The target is bL21, a protein of the large subunit of the bacterial ribosome, here from the Terrabacteria group.

Target sequence: MFAIIETGGKQILVKEGQTIFIEKIEGQEGSTVKFDKVLLVGEKIGKPYLEKAYVEGVIQKQGKSKKIIVYRHNAKSTHKRKLGHRQPYTRVEVKKIVG

The binder is an 80-residue helical miniprotein.

Starting sequence: GFEDFEEIEKALEKIERRLEELLKRPQSPMAQALYAQVKDAKEIVREYSDDEDIAQVIKETAETMEEALEYLMKRIEANQ

The site consists mostly of β-strands, with hydrophobic target residues such as Phe2, Leu13 and Phe21 near the charged Lys10, Lys15 and Arg91. The binder meets it with its second and third helices. All structures and binding outcomes here come from calculation, with nothing measured. Each step mutates the binder and is compared with the parent sequence, the best design so far.

## Step 1

What follows from changing tyrosine 48 to threonine, glutamate 67 to tyrosine and arginine 75 to histidine? Tyr48 rests on target Ser65, while Glu67 and Arg75 form salt bridges with target Lys15 and Glu43, respectively.

Prediction: Computed binding goes down, so the parent stays. Thr48 only grazes the target, Tyr67 keeps an existing contact with target Phe2, and His75 hydrogen-bonds to target Glu43. The lost salt bridges are a plausible cause.

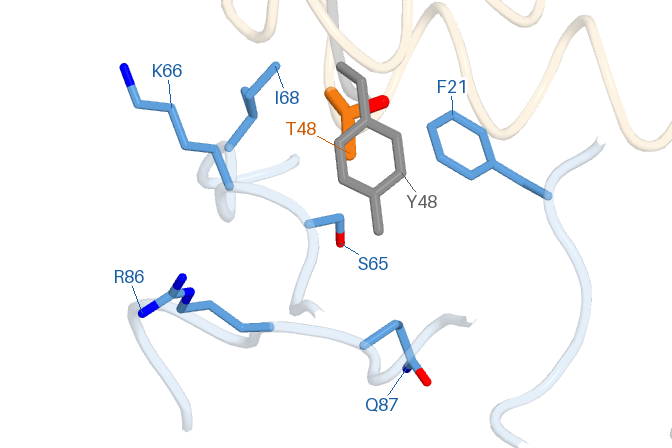
Tyrosine 48 to threonine near target Ser65, Lys66 and Ile68, with the old side chain gray, the new one orange and target residues blue. The close-ups each come from a single predicted structure, whose polar contacts are dashed; the text goes by what most predictions agree on, which may be fewer bonds.

## Step 2

Binder Ala33 lies against target Ile4 and Gln11. What does mutating alanine 33 to valine do?

Prediction: Predicted affinity increases, and Val33 is carried forward. It touches the same neighbors, and its branched hydrocarbon probably fills the space beside them better than a methyl group does.

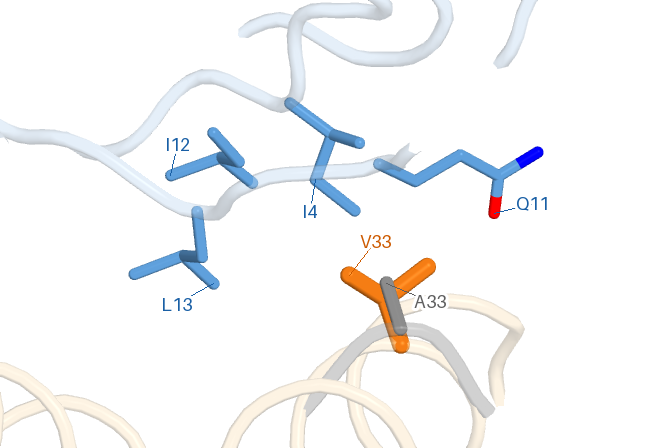
Alanine 33 to valine beside target Ile4 and Gln11.

## Step 3

How does the design respond to aspartate 4 to glutamate, glutamate 47 to glutamine and tyrosine 48 to glutamate? Asp4 is off the interface and Glu47 brushes target Arg81. In this parent, Tyr48 contacts target Phe21, Ser65 and Arg86 and hydrogen-bonds to the Gln87 backbone.

Prediction: Predicted binding is unchanged, and the parent is kept. Glu4 and Glu48 have no lasting partners, and Gln47 grazes target Ile68. The tyrosine may contribute less than its contacts suggest.

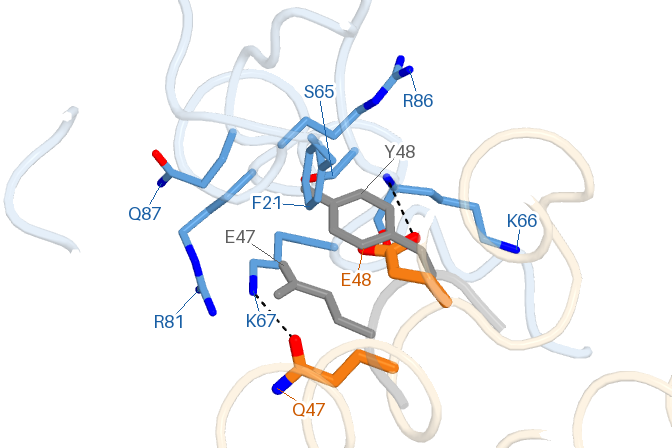
Tyrosine 48 to glutamate and glutamate 47 to glutamine near target Phe21, Ser65 and Arg81.

## Step 4

What about leucine 34 to methionine with tyrosine 48 to asparagine? Leu34 sits on target Leu13, and Tyr48 has the contacts just described.

Prediction: The pair is favored by the calculation and joins the parent sequence. Met34 stays on target Leu13, while Asn48 lightly touches target Ser65, Lys66 and Lys67. Flexible methionine may fit better, although neither mutation is tested alone.

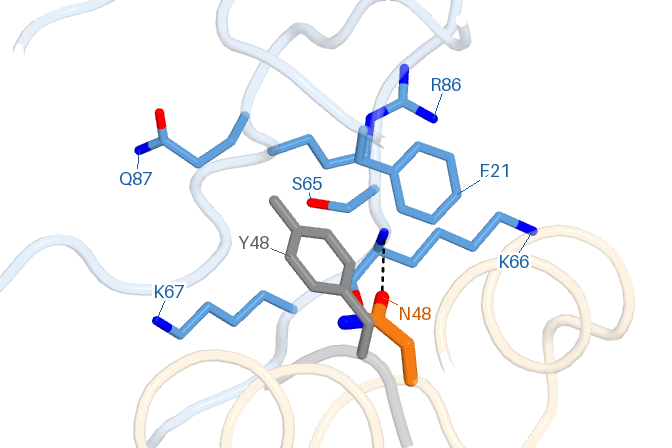
Tyrosine 48 to asparagine near target Ser65, Lys66 and Lys67.

## Step 5

Binder Glu60 hydrogen-bonds to target Thr19, including its backbone. How does glutamate 60 to tyrosine fare?

Prediction: Predicted affinity is lower, and Glu60 stays. The ring lies against target Thr19 without those hydrogen bonds, suggesting that packing is a poor substitute for polar pairing here.

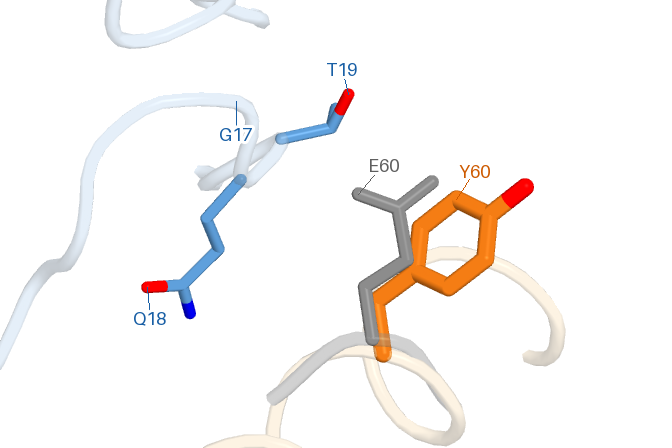
Glutamate 60 to tyrosine by target Gly17, Gln18 and Thr19.

## Step 6

What comes of glutamate 3 to histidine, isoleucine 44 to methionine and glutamate 47 to alanine? Only Glu47 has a steady partner in the parent, target Lys67.

Prediction: Predicted binding is improved, and all three are kept. Met44 reaches target Phe21 and Ser65, Ala47 and the neighboring binder Asn48 settle against target Lys66, and His3 stays off the interface. Methionine's longer hydrophobic reach may help, but the credit belongs to the set.

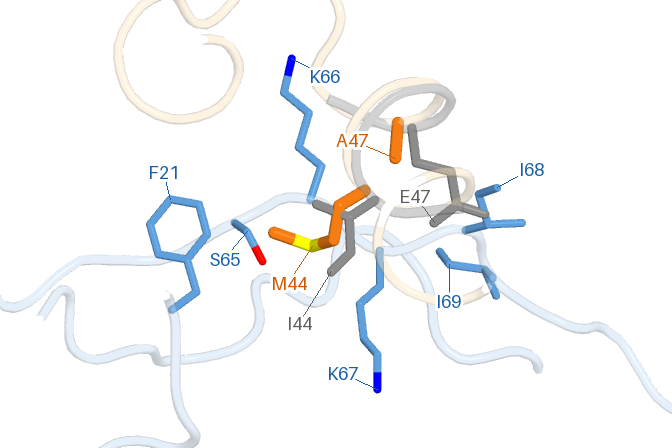
Glutamate 47 to alanine and isoleucine 44 to methionine near target Phe21, Ser65 and Lys66.

## Step 7

What happens with methionine 34 to valine, aspartate 40 to tryptophan and alanine 68 to tryptophan? Met34 touches target Leu13, Asp40 forms a salt bridge with target Lys10, and Ala68 meets target Phe2.

Prediction: Computed binding holds level, so the parent stands. Val34 still touches target Leu13, Trp40 leans on target Lys10, and Trp68 spans target Phe2 and Leu13. The added packing may be offset by the lost salt bridge and by binder Met30 leaving target Phe2 and Leu13.

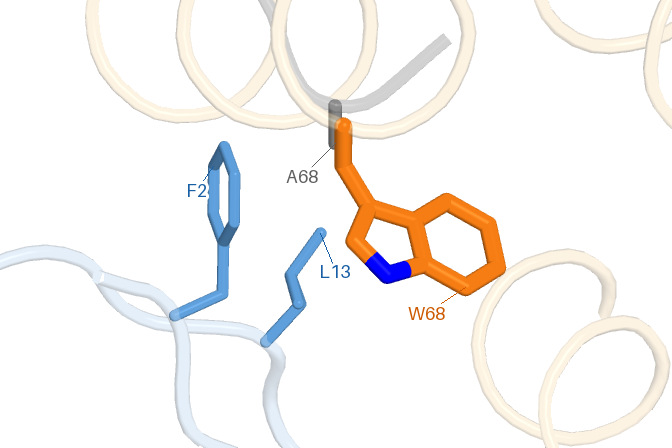
Alanine 68 to tryptophan beside target Phe2 and Leu13.

## Step 8

Binder Glu43 touches target Ile68, and binder Glu67 contacts target Phe2 and pairs with Lys15. What is the effect of glutamate 43 to alanine with glutamate 67 to aspartate?

Prediction: Predicted affinity is about the same, and neither is adopted. Ala43 loses contact, but Asp67 retains both partners, so the shorter acid appears sufficient for the salt bridge.

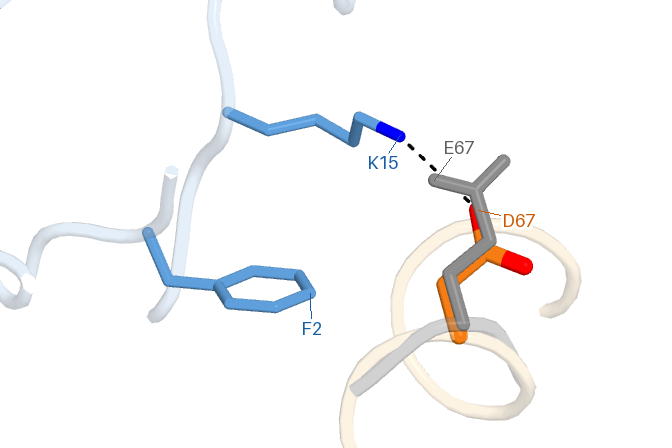
Glutamate 67 to aspartate beside target Phe2 and Lys15.

## Step 9

Where do glutamine 37 to phenylalanine, glutamate 43 to methionine and threonine 64 to serine lead? Gln37 touches target Ile12 and hydrogen-bonds to the Leu13 backbone. Glu43 meets target Ile68, and Thr64 contacts target Phe2 and hydrogen-bonds to Gln18.

Prediction: Computed binding goes down sharply, and the parent remains. Phe37 and Met43 find no steady partners, while Ser64 keeps the hydrogen bond but loses the packing. Binder Glu60 also releases the target Thr19 backbone. Weaker attachment to the strands probably contributes.

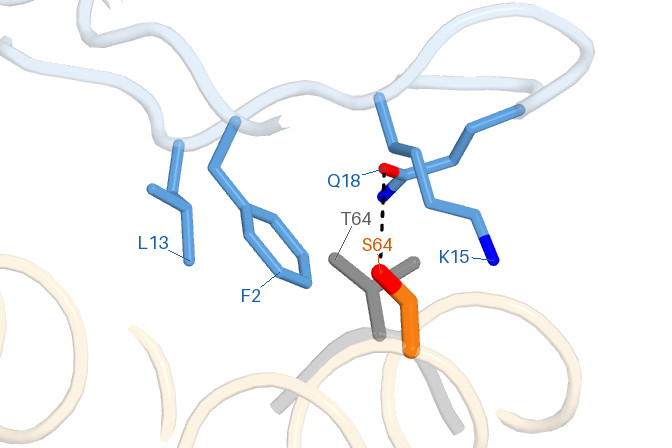
Threonine 64 to serine near target Phe2 and Gln18.

## Step 10

What results from glutamine 37 to serine, asparagine 48 to tryptophan and aspartate 53 to tyrosine? Gln37 and Asn48 hydrogen-bond to the backbone at target Leu13 and Lys66, respectively, and Asp53 forms salt bridges with target Lys61 and Arg91.

Prediction: The set is strongly disfavored by the calculation and is dropped. Ser37 still bonds to the target backbone, at Gln11 and Leu13. Trp48 moves to target Ser65 and Gln87, and Tyr53 meets target Phe21 and Arg91 without salt bridges. Binder Met30 loses target Phe2, Ile4 and Leu13, suggesting a shift that costs hydrophobic contact as well as charge pairing.

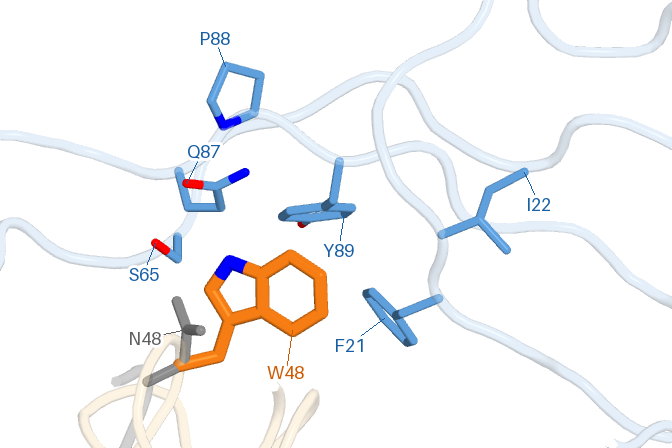
Asparagine 48 to tryptophan near target Ser65 and Gln87, with the old binder laid onto the new pose.

## Step 11

What do aspartate 53 to glutamate, glutamate 60 to glutamine and threonine 64 to isoleucine bring? Asp53 pairs with target Lys61 and Arg91, Glu60 bonds to target Thr19, and Thr64 contacts target Phe2 and Gln18.

Prediction: Predicted affinity is higher, making this the new parent sequence. Glu53 keeps the salt bridges and adds packing against the same partners. Gln60 hydrogen-bonds to the backbone at target Gly17 and Thr19, and Ile64 rests on target Gln18. A longer acid and an amide that can both donate and accept hydrogen bonds may suit this surface, though their effects are not separated.

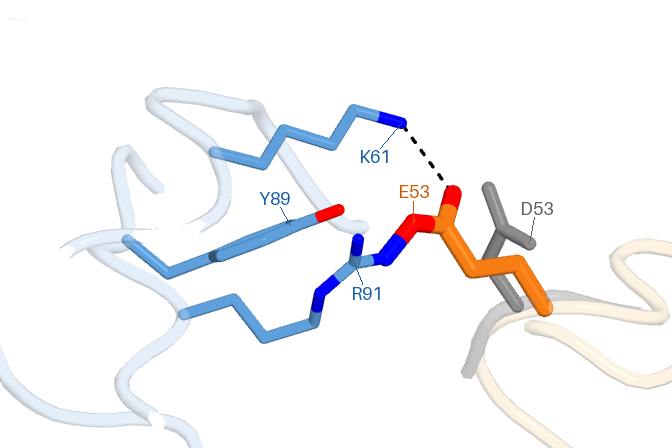
Aspartate 53 to glutamate near target Lys61 and Arg91.

## Step 12

How do isoleucine 8 to leucine, lysine 14 to serine and proline 29 to leucine compare with the parent? Ile8 and Lys14 lie off the interface in the first helix, and Pro29 touches target Ile45.

Prediction: Predicted binding is essentially unchanged, so none is kept. Leu8 and Ser14 remain out of contact, and Leu29 switches to target Ile4, apparently an even hydrophobic trade.

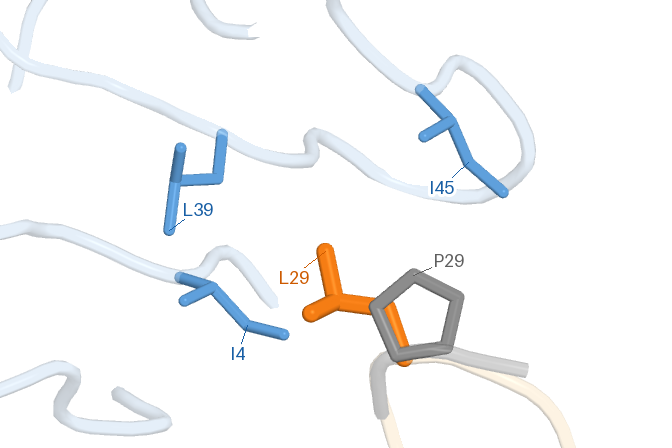
Proline 29 to leucine near target Ile4 and Ile45.

## Step 13

What follows from aspartate 40 to leucine, valine 57 to isoleucine and isoleucine 58 to valine? Asp40 pairs with target Lys10, Val57 lies on target Thr19 and Phe21, and Ile58 also touches that ring.

Prediction: Predicted affinity decreases, and the parent stays. Ile57 extends to target Arg91, but Val58 loses contact and Leu40 merely brushes target Ile68. The lost salt bridge and thinner cover on target Phe21 could both matter.

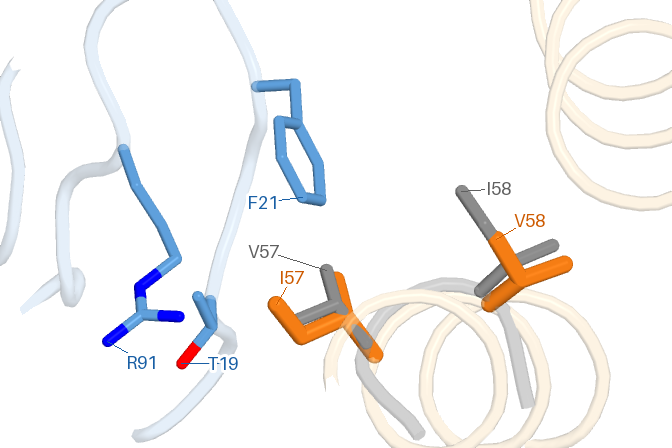
Valine 57 to isoleucine and isoleucine 58 to valine near target Thr19, Phe21 and Arg91.

## Step 14

Binder Gln37 lies against target Ile12 and Leu13 and hydrogen-bonds to the Leu13 backbone. What does glutamine 37 to leucine do alone?

Prediction: Predicted binding is reduced, so Gln37 is retained. Leucine keeps the packing but cannot make the hydrogen bond, and binder Asp40 loses its salt bridge too. Glutamine's ability to pack and bond at once likely makes it the better fit.

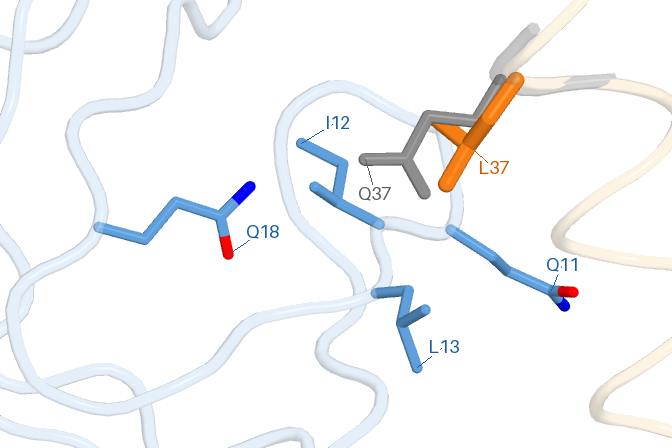
Glutamine 37 to leucine beside target Ile12 and Leu13.

## Step 15

What is the result of aspartate 50 to lysine with valine 57 to leucine? Asp50 forms a salt bridge with target Lys66, and Val57 touches target Thr19 and Phe21.

Prediction: Predicted affinity is much lower, and the pair is discarded. Lys50 has no steady partner, and binder Asn48 loses its packing on target Lys66. Leu57 adds target Arg91, but binder Ile58 leaves target Phe21. Charge repulsion is a likely cause, perhaps with crowding at position 57.

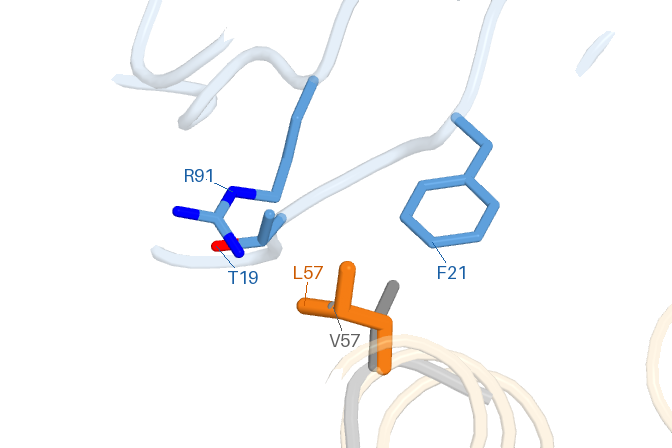
Valine 57 to leucine near target Thr19, Phe21 and Arg91.

## Step 16

Binder Lys59 has no steady target contact. What does lysine 59 to arginine change?

Prediction: Computed binding stays level, and the parent is kept. Arg59 preserves the charge and also stays off the interface.

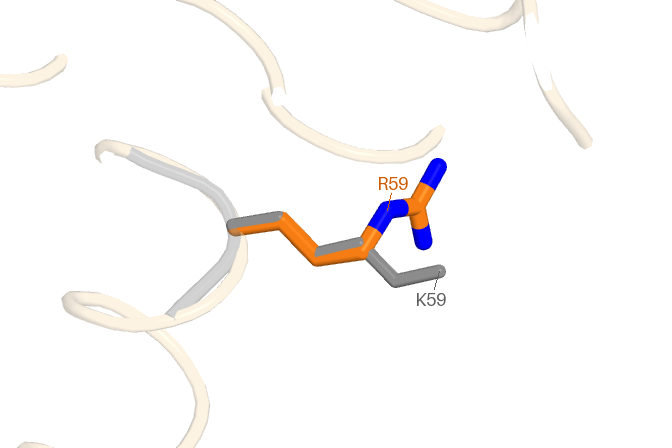
Lysine 59 to arginine, with no target residue close enough to draw.

## Step 17

And what of lysine 74 to arginine, where the binder's lysine also lacks a target partner?

Prediction: The calculation has no preference, so Lys74 stays. Arginine finds no partner either, which probably explains the tie.

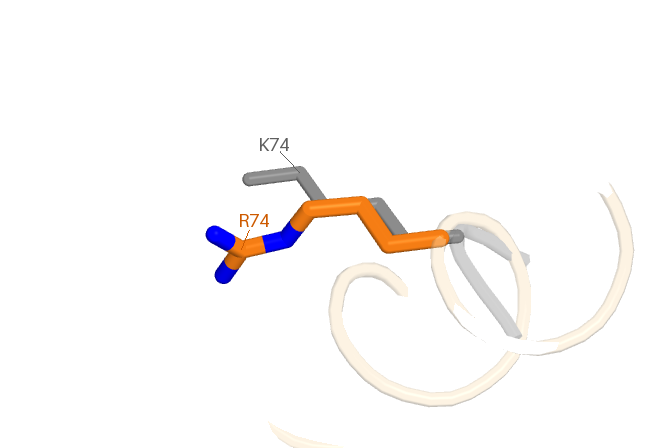
Lysine 74 to arginine, with no target residue near enough to show.

## Step 18

What comes of glutamate 43 to aspartate, glutamate 53 to leucine and isoleucine 64 to phenylalanine? Binder Glu43 has no steady contact here, Glu53 pairs with target Lys61 and Arg91, and Ile64 touches target Gln18.

Prediction: Predicted binding is unchanged, and the parent stands. Phe64 spreads across target Phe2, Leu13, Val14, Lys15 and Gln18, while Asp43 grazes target Ile68. Leu53 gives up the salt bridges, and binder Gln60 loses its backbone hydrogen bonds. Broader packing may balance these polar losses.

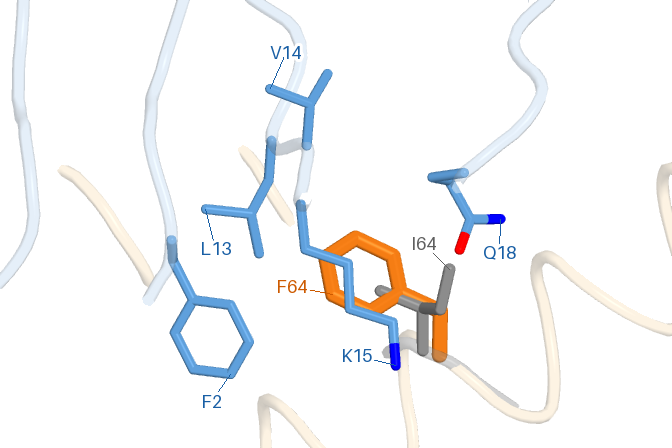
Isoleucine 64 to phenylalanine among target Phe2, Leu13, Val14, Lys15 and Gln18.

## What the predictions favor

The best design is the one from step 11, carrying the mutations of steps 2, 4, 6 and 11. Its predicted binding is far better than that of the starting design, and its modeled interface is confident.

Final sequence: GFHDFEEIEKALEKIERRLEELLKRPQSPMAQVMYAQVKDAKEMVRANSDDEEIAQVIKQTAEIMEEALEYLMKRIEANQ

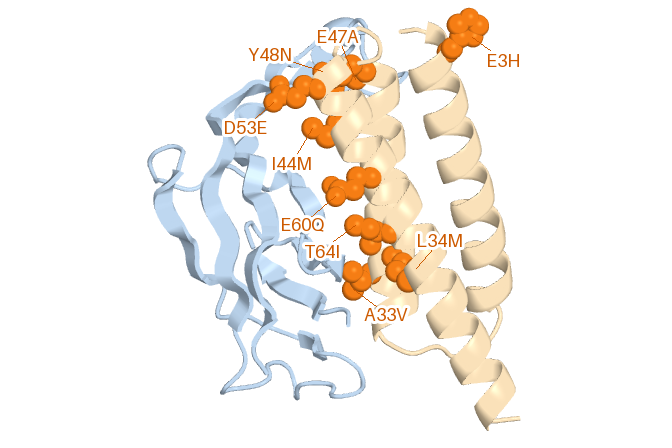
The whole final complex, with the target pale blue, the binder pale orange and side chains that differ from the start as orange spheres.

The predictions favor hydrophobic side chains over two patches. Binder Met30, Val33, Met34, Met65, Ala68 and Tyr71 cover the one formed by target Phe2, Ile4 and Leu13, and binder Met44, Ile54, Val57 and Ile58 surround target Phe21. Of these choices, only valine at 33 is shown to raise predicted affinity by itself.

Along the target's strands, the calculation favors polar side chains that reach the backbone: binder Gln37 to target Leu13, and binder Gln60 to target Gly17 and Thr19. Leucine at 37 and tyrosine at 60 each lower predicted affinity alone.

Around these contacts, the best design matches charges. Binder Asp40 meets target Lys10, Asp50 meets Lys66, Glu53 meets Lys61 and Arg91, Glu67 meets Lys15, and Arg75 meets target Glu43. The evidence here comes from combined mutations, but every step that replaces one of these side chains with a neutral or oppositely charged one leaves predicted binding level or lower. The predictions therefore argue against a positive charge at binder position 50, and against trading salt bridges or backbone hydrogen bonds for bulk.